# Redesigning a nanobody against a copper-binding protein

Our target was a plastocyanin/azurin family copper-binding protein from Aliamphritea.

Target sequence: MKISLMLVVVMGLAGVNSFAQEYEIGQKNKEFTVKELTVRVGDKMTFTNQDPFFHNIYSLSESQSFDLGSYPKGNQRSVVAEKPGTLTVECAIHPNMQMTIHVEE

Starting nanobody, numbered sequentially along the chain: QVQLVESGGGLVQPGRSLRLSCAASGYTLSSKYVAWYRQAPGKQRELVASIFKLPIINYADSVKGRFTISRDNGKNTVYLQMNSLKPEDTAVYYCNVGDDDYWGQGTQVTVSS

Folding the sequences together gives this model.
């Protein structure tokens, strides 16, 4: 279920984020299928390896750091956005493989 | 031209320790992502431990607290210290750098009473 509403529903209201979204991002041909993404705190990002070799996911961003290990074709790894800020997400195996996730409140 | 040589495997009793070595020639391991994988008969190859630049070190849940990965850049070698070995750790252990083209031939670890 995609929620595009506010949405609206919610103006400066405490405890307003009632719905978390899930995003799927592919790793294919040594690239992320999405290079830039905007999400909200609580949203889940799932990375799927679509290549015939291992990929990794890590971030050393100040707002949130993680390393989800390496995994073969068809496997997935997920992370939940915990704090507002910018996440630079990379594959440690393939140095030019990078994307940006903007996390909003 | 790139060669990775794993060594240090063997037959040991449960609870004992082994240290595996991955020595590289034709490729400099410093600052690179280097990982130990293992493959038991009939199973897919799985990540055991990886080392990249600090603080990026990762362990599979099944080995966390028992295995330690380390790197000696002066010897161009990565190690896997395996303590408290269990029968479930029985596998061929491989080291890998970069993409799929740079694998060693593996070293057998067998944990059996």

Every structure and every effect on binding described here came from a prediction model, and none was measured in a laboratory.

## 1. G98D

We began in CDR3. After G98D, the binder was predicted to hold the target far more loosely than the starting design did. The glycine had only grazed the target's I93, and with aspartate there, the model found no reliable way to dock the two proteins. Perhaps a charged group was too costly beside that hydrophobic side chain. The starting design remained the current lead.

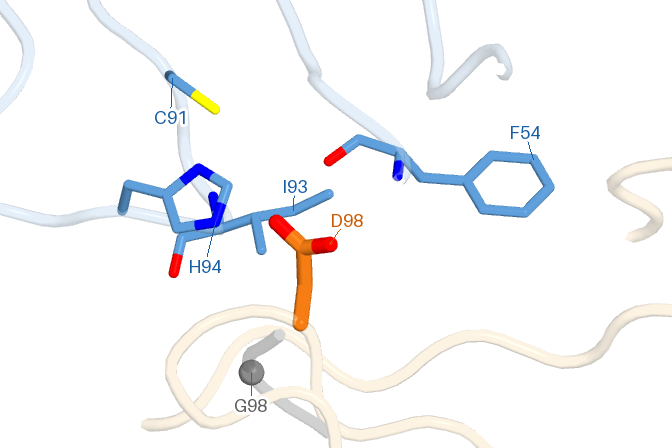
G98D overlaid on the earlier design's pose near target F54, C91, I93 and H94, with the old side chain gray, the new one orange and target residues blue. Only one of the repeated predictions is pictured each time, with dashes for its possible hydrogen bonds; the text goes by what most predictions agree on, which may be fewer bonds.

## 2. G98P

Here was the takeaway for G98P, at the same position: predicted binding held steady. Proline rested against the target's I93, so there was room for a small, nonpolar side chain. Elsewhere, the binder's N58 picked up target G69, while its L47 let go of G69 and its W103 left target F54. Those changes may have canceled out, and we kept the glycine.

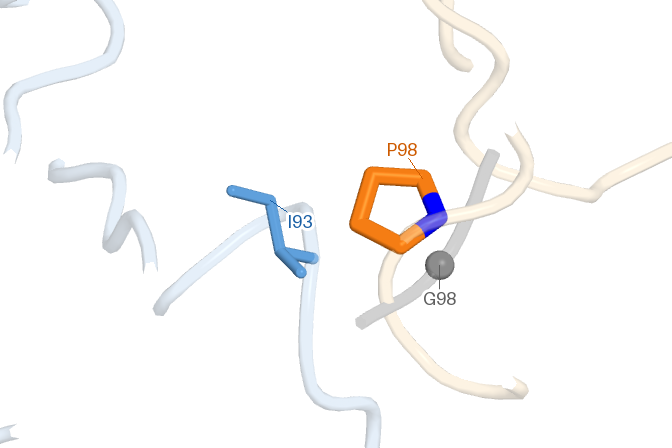
G98P beside the target's I93.

## 3. I56L

Next came CDR2. For the I56L mutant, the computed affinity improved. Isoleucine had lain against the target's Y58, L60 and D67; leucine kept Y58 and L60 but drew away from D67. Why would an isomer matter? Leucine branches one carbon farther from the backbone, which may have suited the aromatic and aliphatic surface of Y58 and L60. This mutant became the current lead.

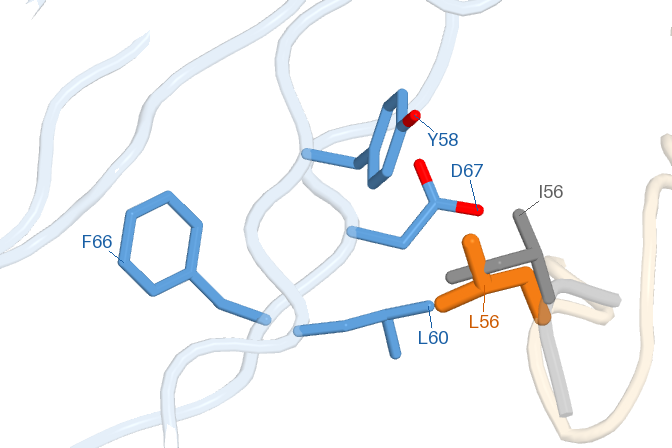
I56L with target Y58, L60, F66 and D67.

## 4. N58Q

Predicted affinity for N58Q, also in CDR2, went down. Like the asparagine, glutamine made a hydrogen bond to the backbone of target D67. It also leaned against that residue, as the binder's L56 now did again. So we had added contact and a poorer result, which the contacts alone did not explain. The longer, more flexible amide may have been harder to hold in place. Asparagine stayed.

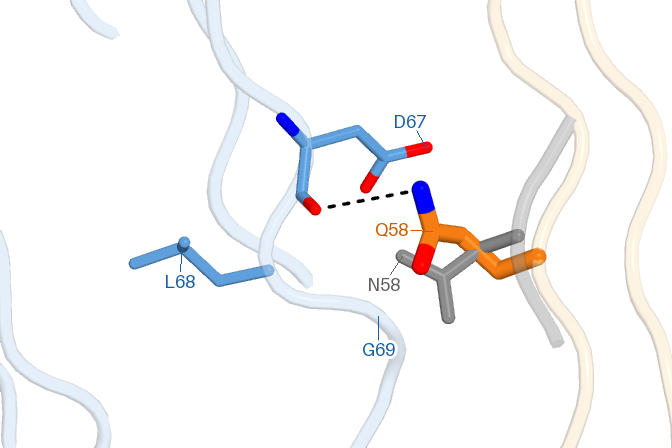
N58Q near target D67, L68 and G69.

## 5. S50K and D100Q

After S50K in CDR2 and D100Q in CDR3, the binder was expected to grip much more loosely than the current lead. The serine had just brushed target D67, and the aspartate had just brushed target K30. The mutant yielded no trustworthy complex. Lysine may have been too long for the space, or the lost negative charge may have mattered; we could not separate the two, and kept neither.

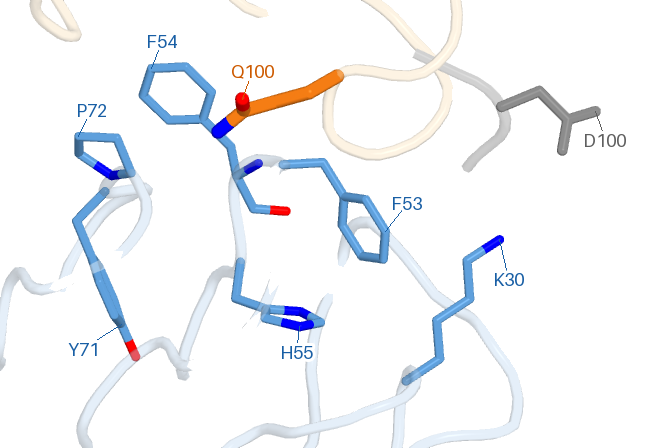
D100Q overlaid on the earlier design's pose, with target K30, F53, F54, H55, Y71 and P72.

## 6. L54A

For L54A in CDR2, the takeaway was that modelled binding held steady. Neither leucine nor alanine made lasting contact with the target, so trimming this side chain removed nothing from the interface. Over in CDR3, the binder's D99 gained a salt bridge to target K30, with no evident benefit. The current lead was unchanged.

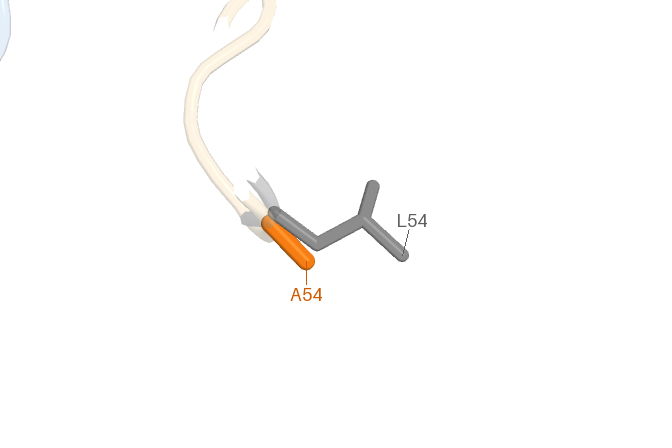
L54A, with no target residue close enough to show.

## 7. L56G and D99F

For the mutant combining L56G in CDR2 with D99F in CDR3, predicted affinity declined steeply. The leucine had covered target Y58 and L60, and the aspartate had sat against target I93, H94 and P95. Now the model could not place the binder with any certainty. Glycine stripped away a hydrophobic side chain while phenylalanine replaced a small acid with a bulky ring. Either could have been responsible, and both were dropped.

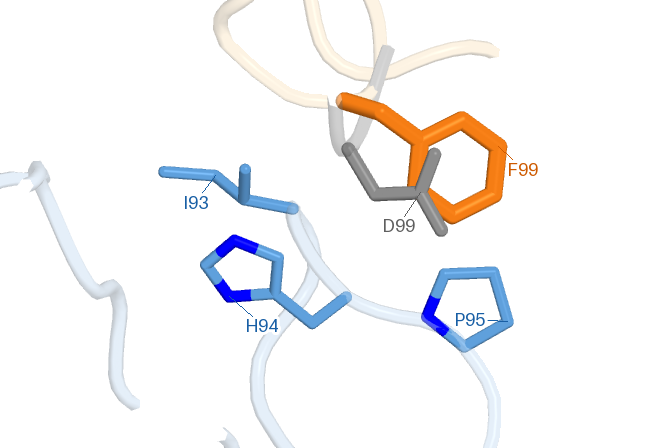
D99F with target I93, H94 and P95.

## 8. L54A and N58H

Predicted affinity went up for L54A paired with N58H, both in CDR2. Position 54 still stayed clear of the target. Histidine preserved the asparagine's hydrogen bond to the backbone of target D67 and also settled against target L68 and G69. Remember that L54A alone had been neutral, so histidine was the likely source of the gain. Unlike glutamine, it offered a rigid, flat ring to lay along that strand. Both mutations entered the current lead.

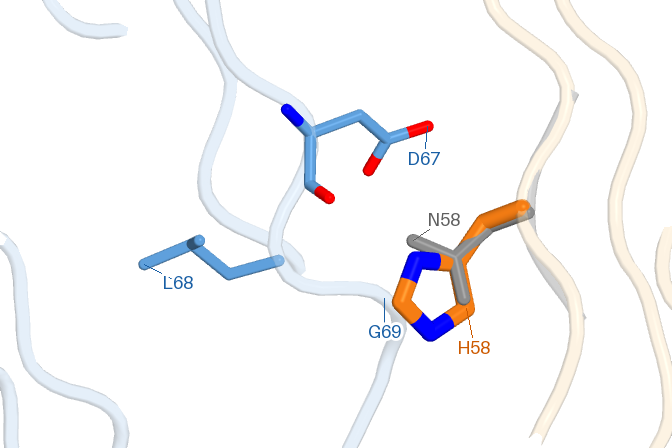
N58H alongside target D67, L68 and G69.

## 9. F52G

After F52G in CDR2, the binder was modelled as holding on about as tightly as the current lead. The phenyl ring's contacts with target Y58 and A92 vanished. The binder's Y33 and H58 also lost their hydrogen bonds, and its K53 left target Y58. In return, its L56 reached target A92, and its D99 formed a backbone hydrogen bond with target K30. Those adjustments may have compensated for the missing ring. We retained phenylalanine.

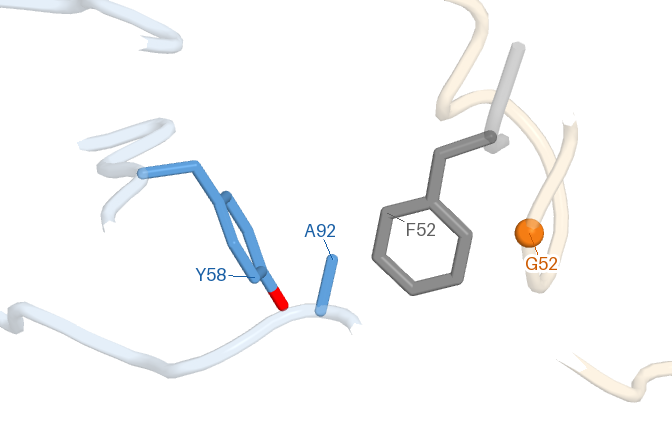
F52G with target Y58 and A92.

## 10. S50D and F52I

Here was the takeaway for S50D with F52I, both in CDR2: predicted binding deteriorated sharply. Isoleucine maintained the phenylalanine's contacts with target Y58 and A92 and added D67, though the binder's K53 slipped off target Y58. Meanwhile, where serine had skimmed target D67, the new aspartate put one negative charge near another. Repulsion was a plausible cause, but neither mutation was tested alone. We discarded the pair.

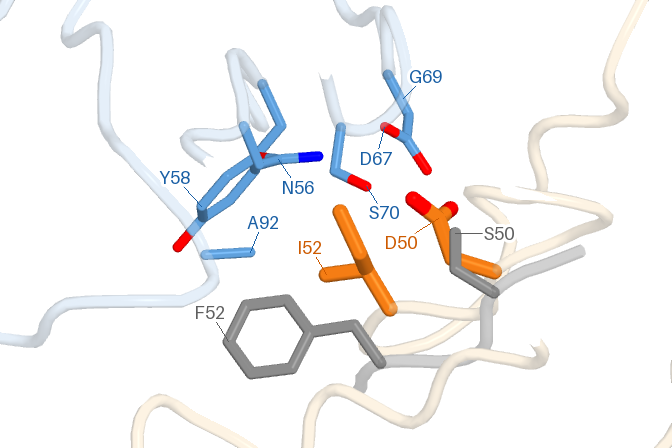
F52I and S50D among target N56, Y58, D67, G69, S70 and A92.

## 11. Y33V

For the Y33V mutant in CDR1, computed affinity declined sharply. Tyrosine had hydrogen-bonded to target S70 while lying against S70, A92 and I93. Valine reached only target I93 and P95, and the whole binder shifted. In the framework, Y37 lost its own hydrogen bond to target S70, and L47 traded its packing against target G69 and S70 for N56, I93 and a backbone hydrogen bond with S70. The tyrosine seemed to help set the binder's position, and it stayed.

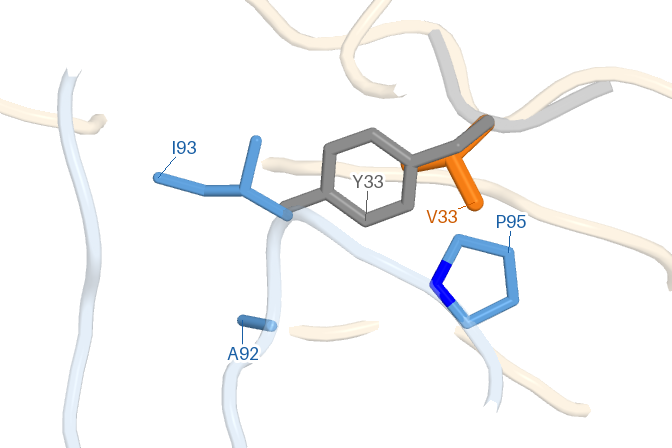
Y33V with target A92, I93 and P95, the old binder overlaid on the new pose.

## 12. K32Y

Predicted affinity for K32Y, next door in CDR1, went up. Yet neither lysine nor tyrosine made steady contact with the target. The gains appeared elsewhere: the binder's Q44 met target P72, its P55 met target L60, and its D99 hydrogen-bonded to target H94. We could only infer an indirect effect, perhaps through the shape of the loops. K32Y was carried into the current lead.

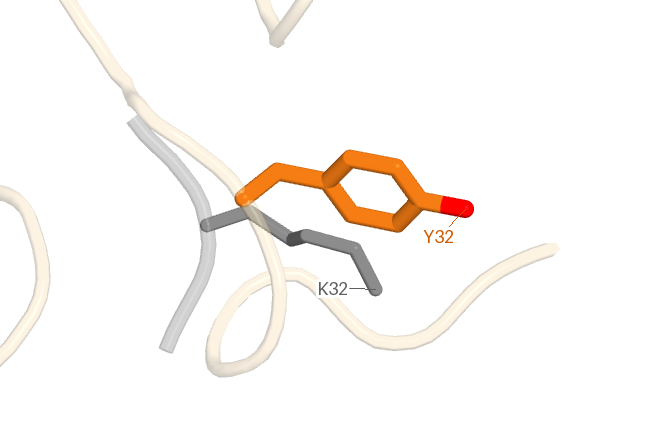
K32Y, with no target residue near enough to appear.

## 13. I57V

After I57V in CDR2, the binder's predicted hold was about as tight as the current lead's. Both side chains only grazed target D67, and the binder's P55 lost touch with target L60. Valine is essentially isoleucine one carbon shorter, and this peripheral position apparently tolerated the difference. We stayed with isoleucine.

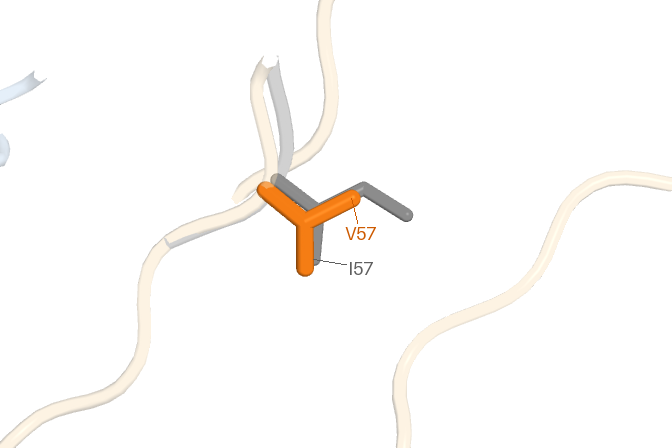
I57V, with no target residue within drawing range.

## 14. D99Y

The takeaway for D99Y in CDR3 was that computed binding held steady. Aspartate had made a salt bridge to target K30 and nestled against H94 with a hydrogen bond. Tyrosine gave all that up and rested on target P95, while the binder's Q44 and K53 left target P72 and Y58, respectively. A ring against proline may have made up for the polar contacts. This also cast suspicion on L56G in mutant 7, although both the ring and the background differed there. Aspartate remained.

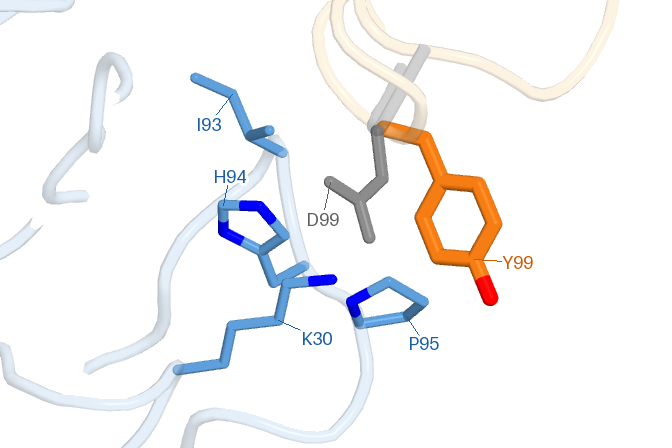
D99Y with target K30, I93, H94 and P95.

## 15. K53R and L56V

For the K53R and L56V mutant in CDR2, modelled affinity declined heavily. Lysine had lain against target Y58, which arginine hardly reached, and the binder's Q44 lost target P72. Valine still touched the same target residues as leucine: Y58, L60 and D67. Being shorter and branched near the backbone, it may have fitted them less well, in keeping with leucine's advantage over isoleucine. We could not rule out arginine, though, and neither mutation went forward.

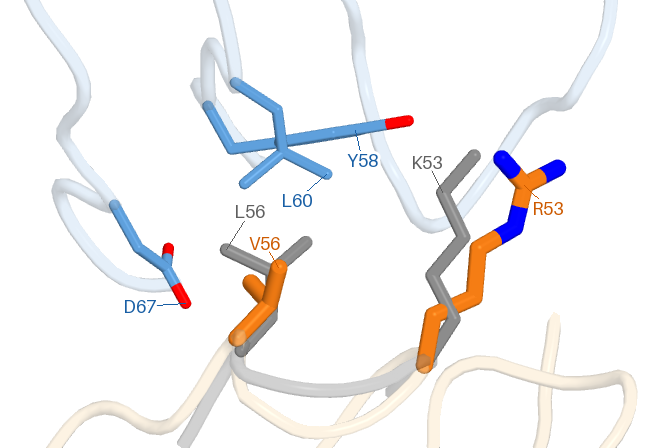
L56V and K53R near target Y58, L60 and D67.

## 16. Y33M

Back in CDR1, predicted affinity for Y33M went far down. Methionine retained the tyrosine's contacts with target N56, A92 and I93 but neither touched nor hydrogen-bonded to S70. The binder's H58 also stopped leaning on target D67. Could the missing hydrogen bond explain everything? Probably not, since F52G had lost it without penalty. Taken with valine, this suggested that the rigid ring and its reach to S70 mattered. Tyrosine was kept.

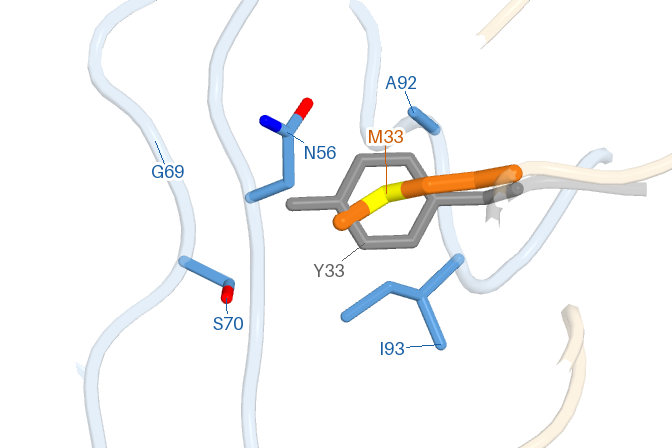
Y33M with target N56, G69, S70, A92 and I93.

## 17. F52R

After F52R in CDR2, the binder was predicted to hold on far more loosely than the current lead. Arginine exchanged the ring's packing against target Y58 and A92 for a hydrogen bond to the A92 backbone. The binder's Y33 came away from target S70, and its K53 from target Y58. Glycine had survived similar losses, so the trouble may have been arginine itself, a long, charged group on a largely nonpolar patch. The current lead stood.

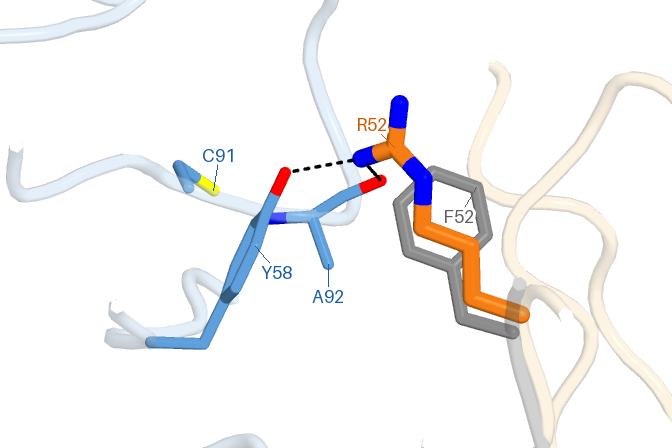
F52R beside target Y58, C91 and A92.

## 18. I57Y

Here was the takeaway for I57Y in CDR2: predicted binding deteriorated. Tyrosine, like isoleucine, made only glancing contact with target D67. The binder's D100 gained target F53, but its K53, P55 and H58 lost their packing against target Y58, L60 and D67, respectively. Since valine had been tolerated, the larger ring may have nudged CDR2 out of place. We kept isoleucine.

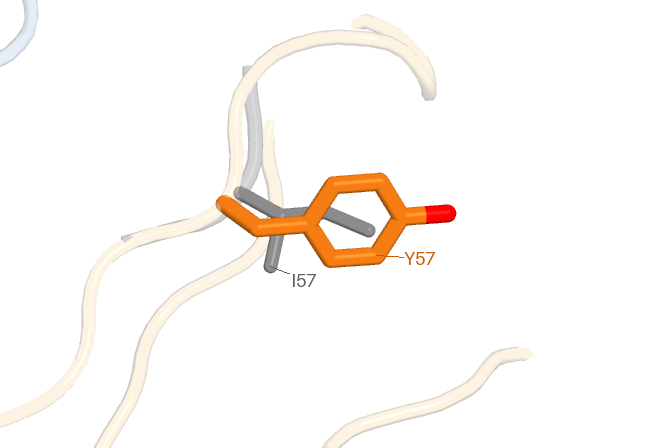
I57Y, with no target residue close enough to draw.

## The final design and what this target wanted

The best design overall was mutant 12, carrying K32Y, L54A, I56L and N58H. It was predicted to bind far better than the starting nanobody, and the model was confident in its interface.

Final sequence: QVQLVESGGGLVQPGRSLRLSCAASGYTLSSYYVAWYRQAPGKQRELVASIFKAPLIHYADSVKGRFTISRDNGKNTVYLQMNSLKPEDTAVYYCNVGDDDYWGQGTQVTVSS

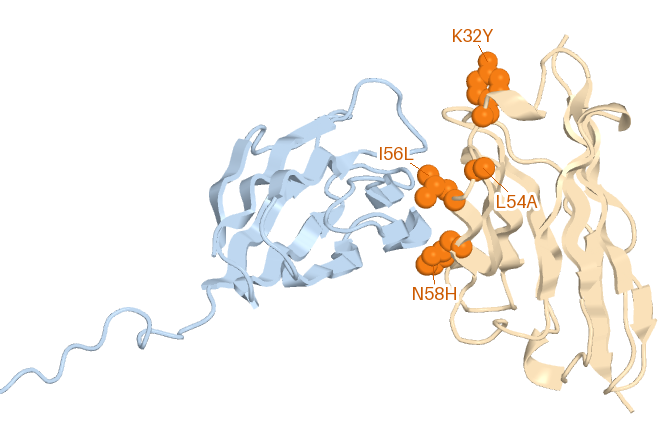
The final complex, with the target pale blue, the binder pale orange and the side chains that differ from the start as orange spheres.

So what did the predictions favor? They favored tyrosine at binder position 33, spanning target N56, S70, A92 and I93. They preferred leucine at 56, against target Y58 and L60, and histidine at 58, bonding to the backbone of target D67 while covering L68 and G69. Tyrosine at 32 helped without steadily touching the target. The framework's Y37, Q44, L47 and W103 lay along target F54, G69, S70 and P72, but we never varied them.

Other binder positions allowed some choice: phenylalanine or glycine at 52, leucine or alanine at 54, isoleucine or valine at 57, glycine or proline at 98, and aspartate or tyrosine at 99.

The predictions disfavored valine or methionine at 33, arginine at 52, tyrosine at 57, glutamine at 58 and aspartate at 98. They also cautioned against a charge at 50 or a smaller residue at 56, though we saw those only in double mutants. Overall, they favored well-fitted rings and hydrophobic side chains on the target's nonpolar patches, with new charges kept away from them.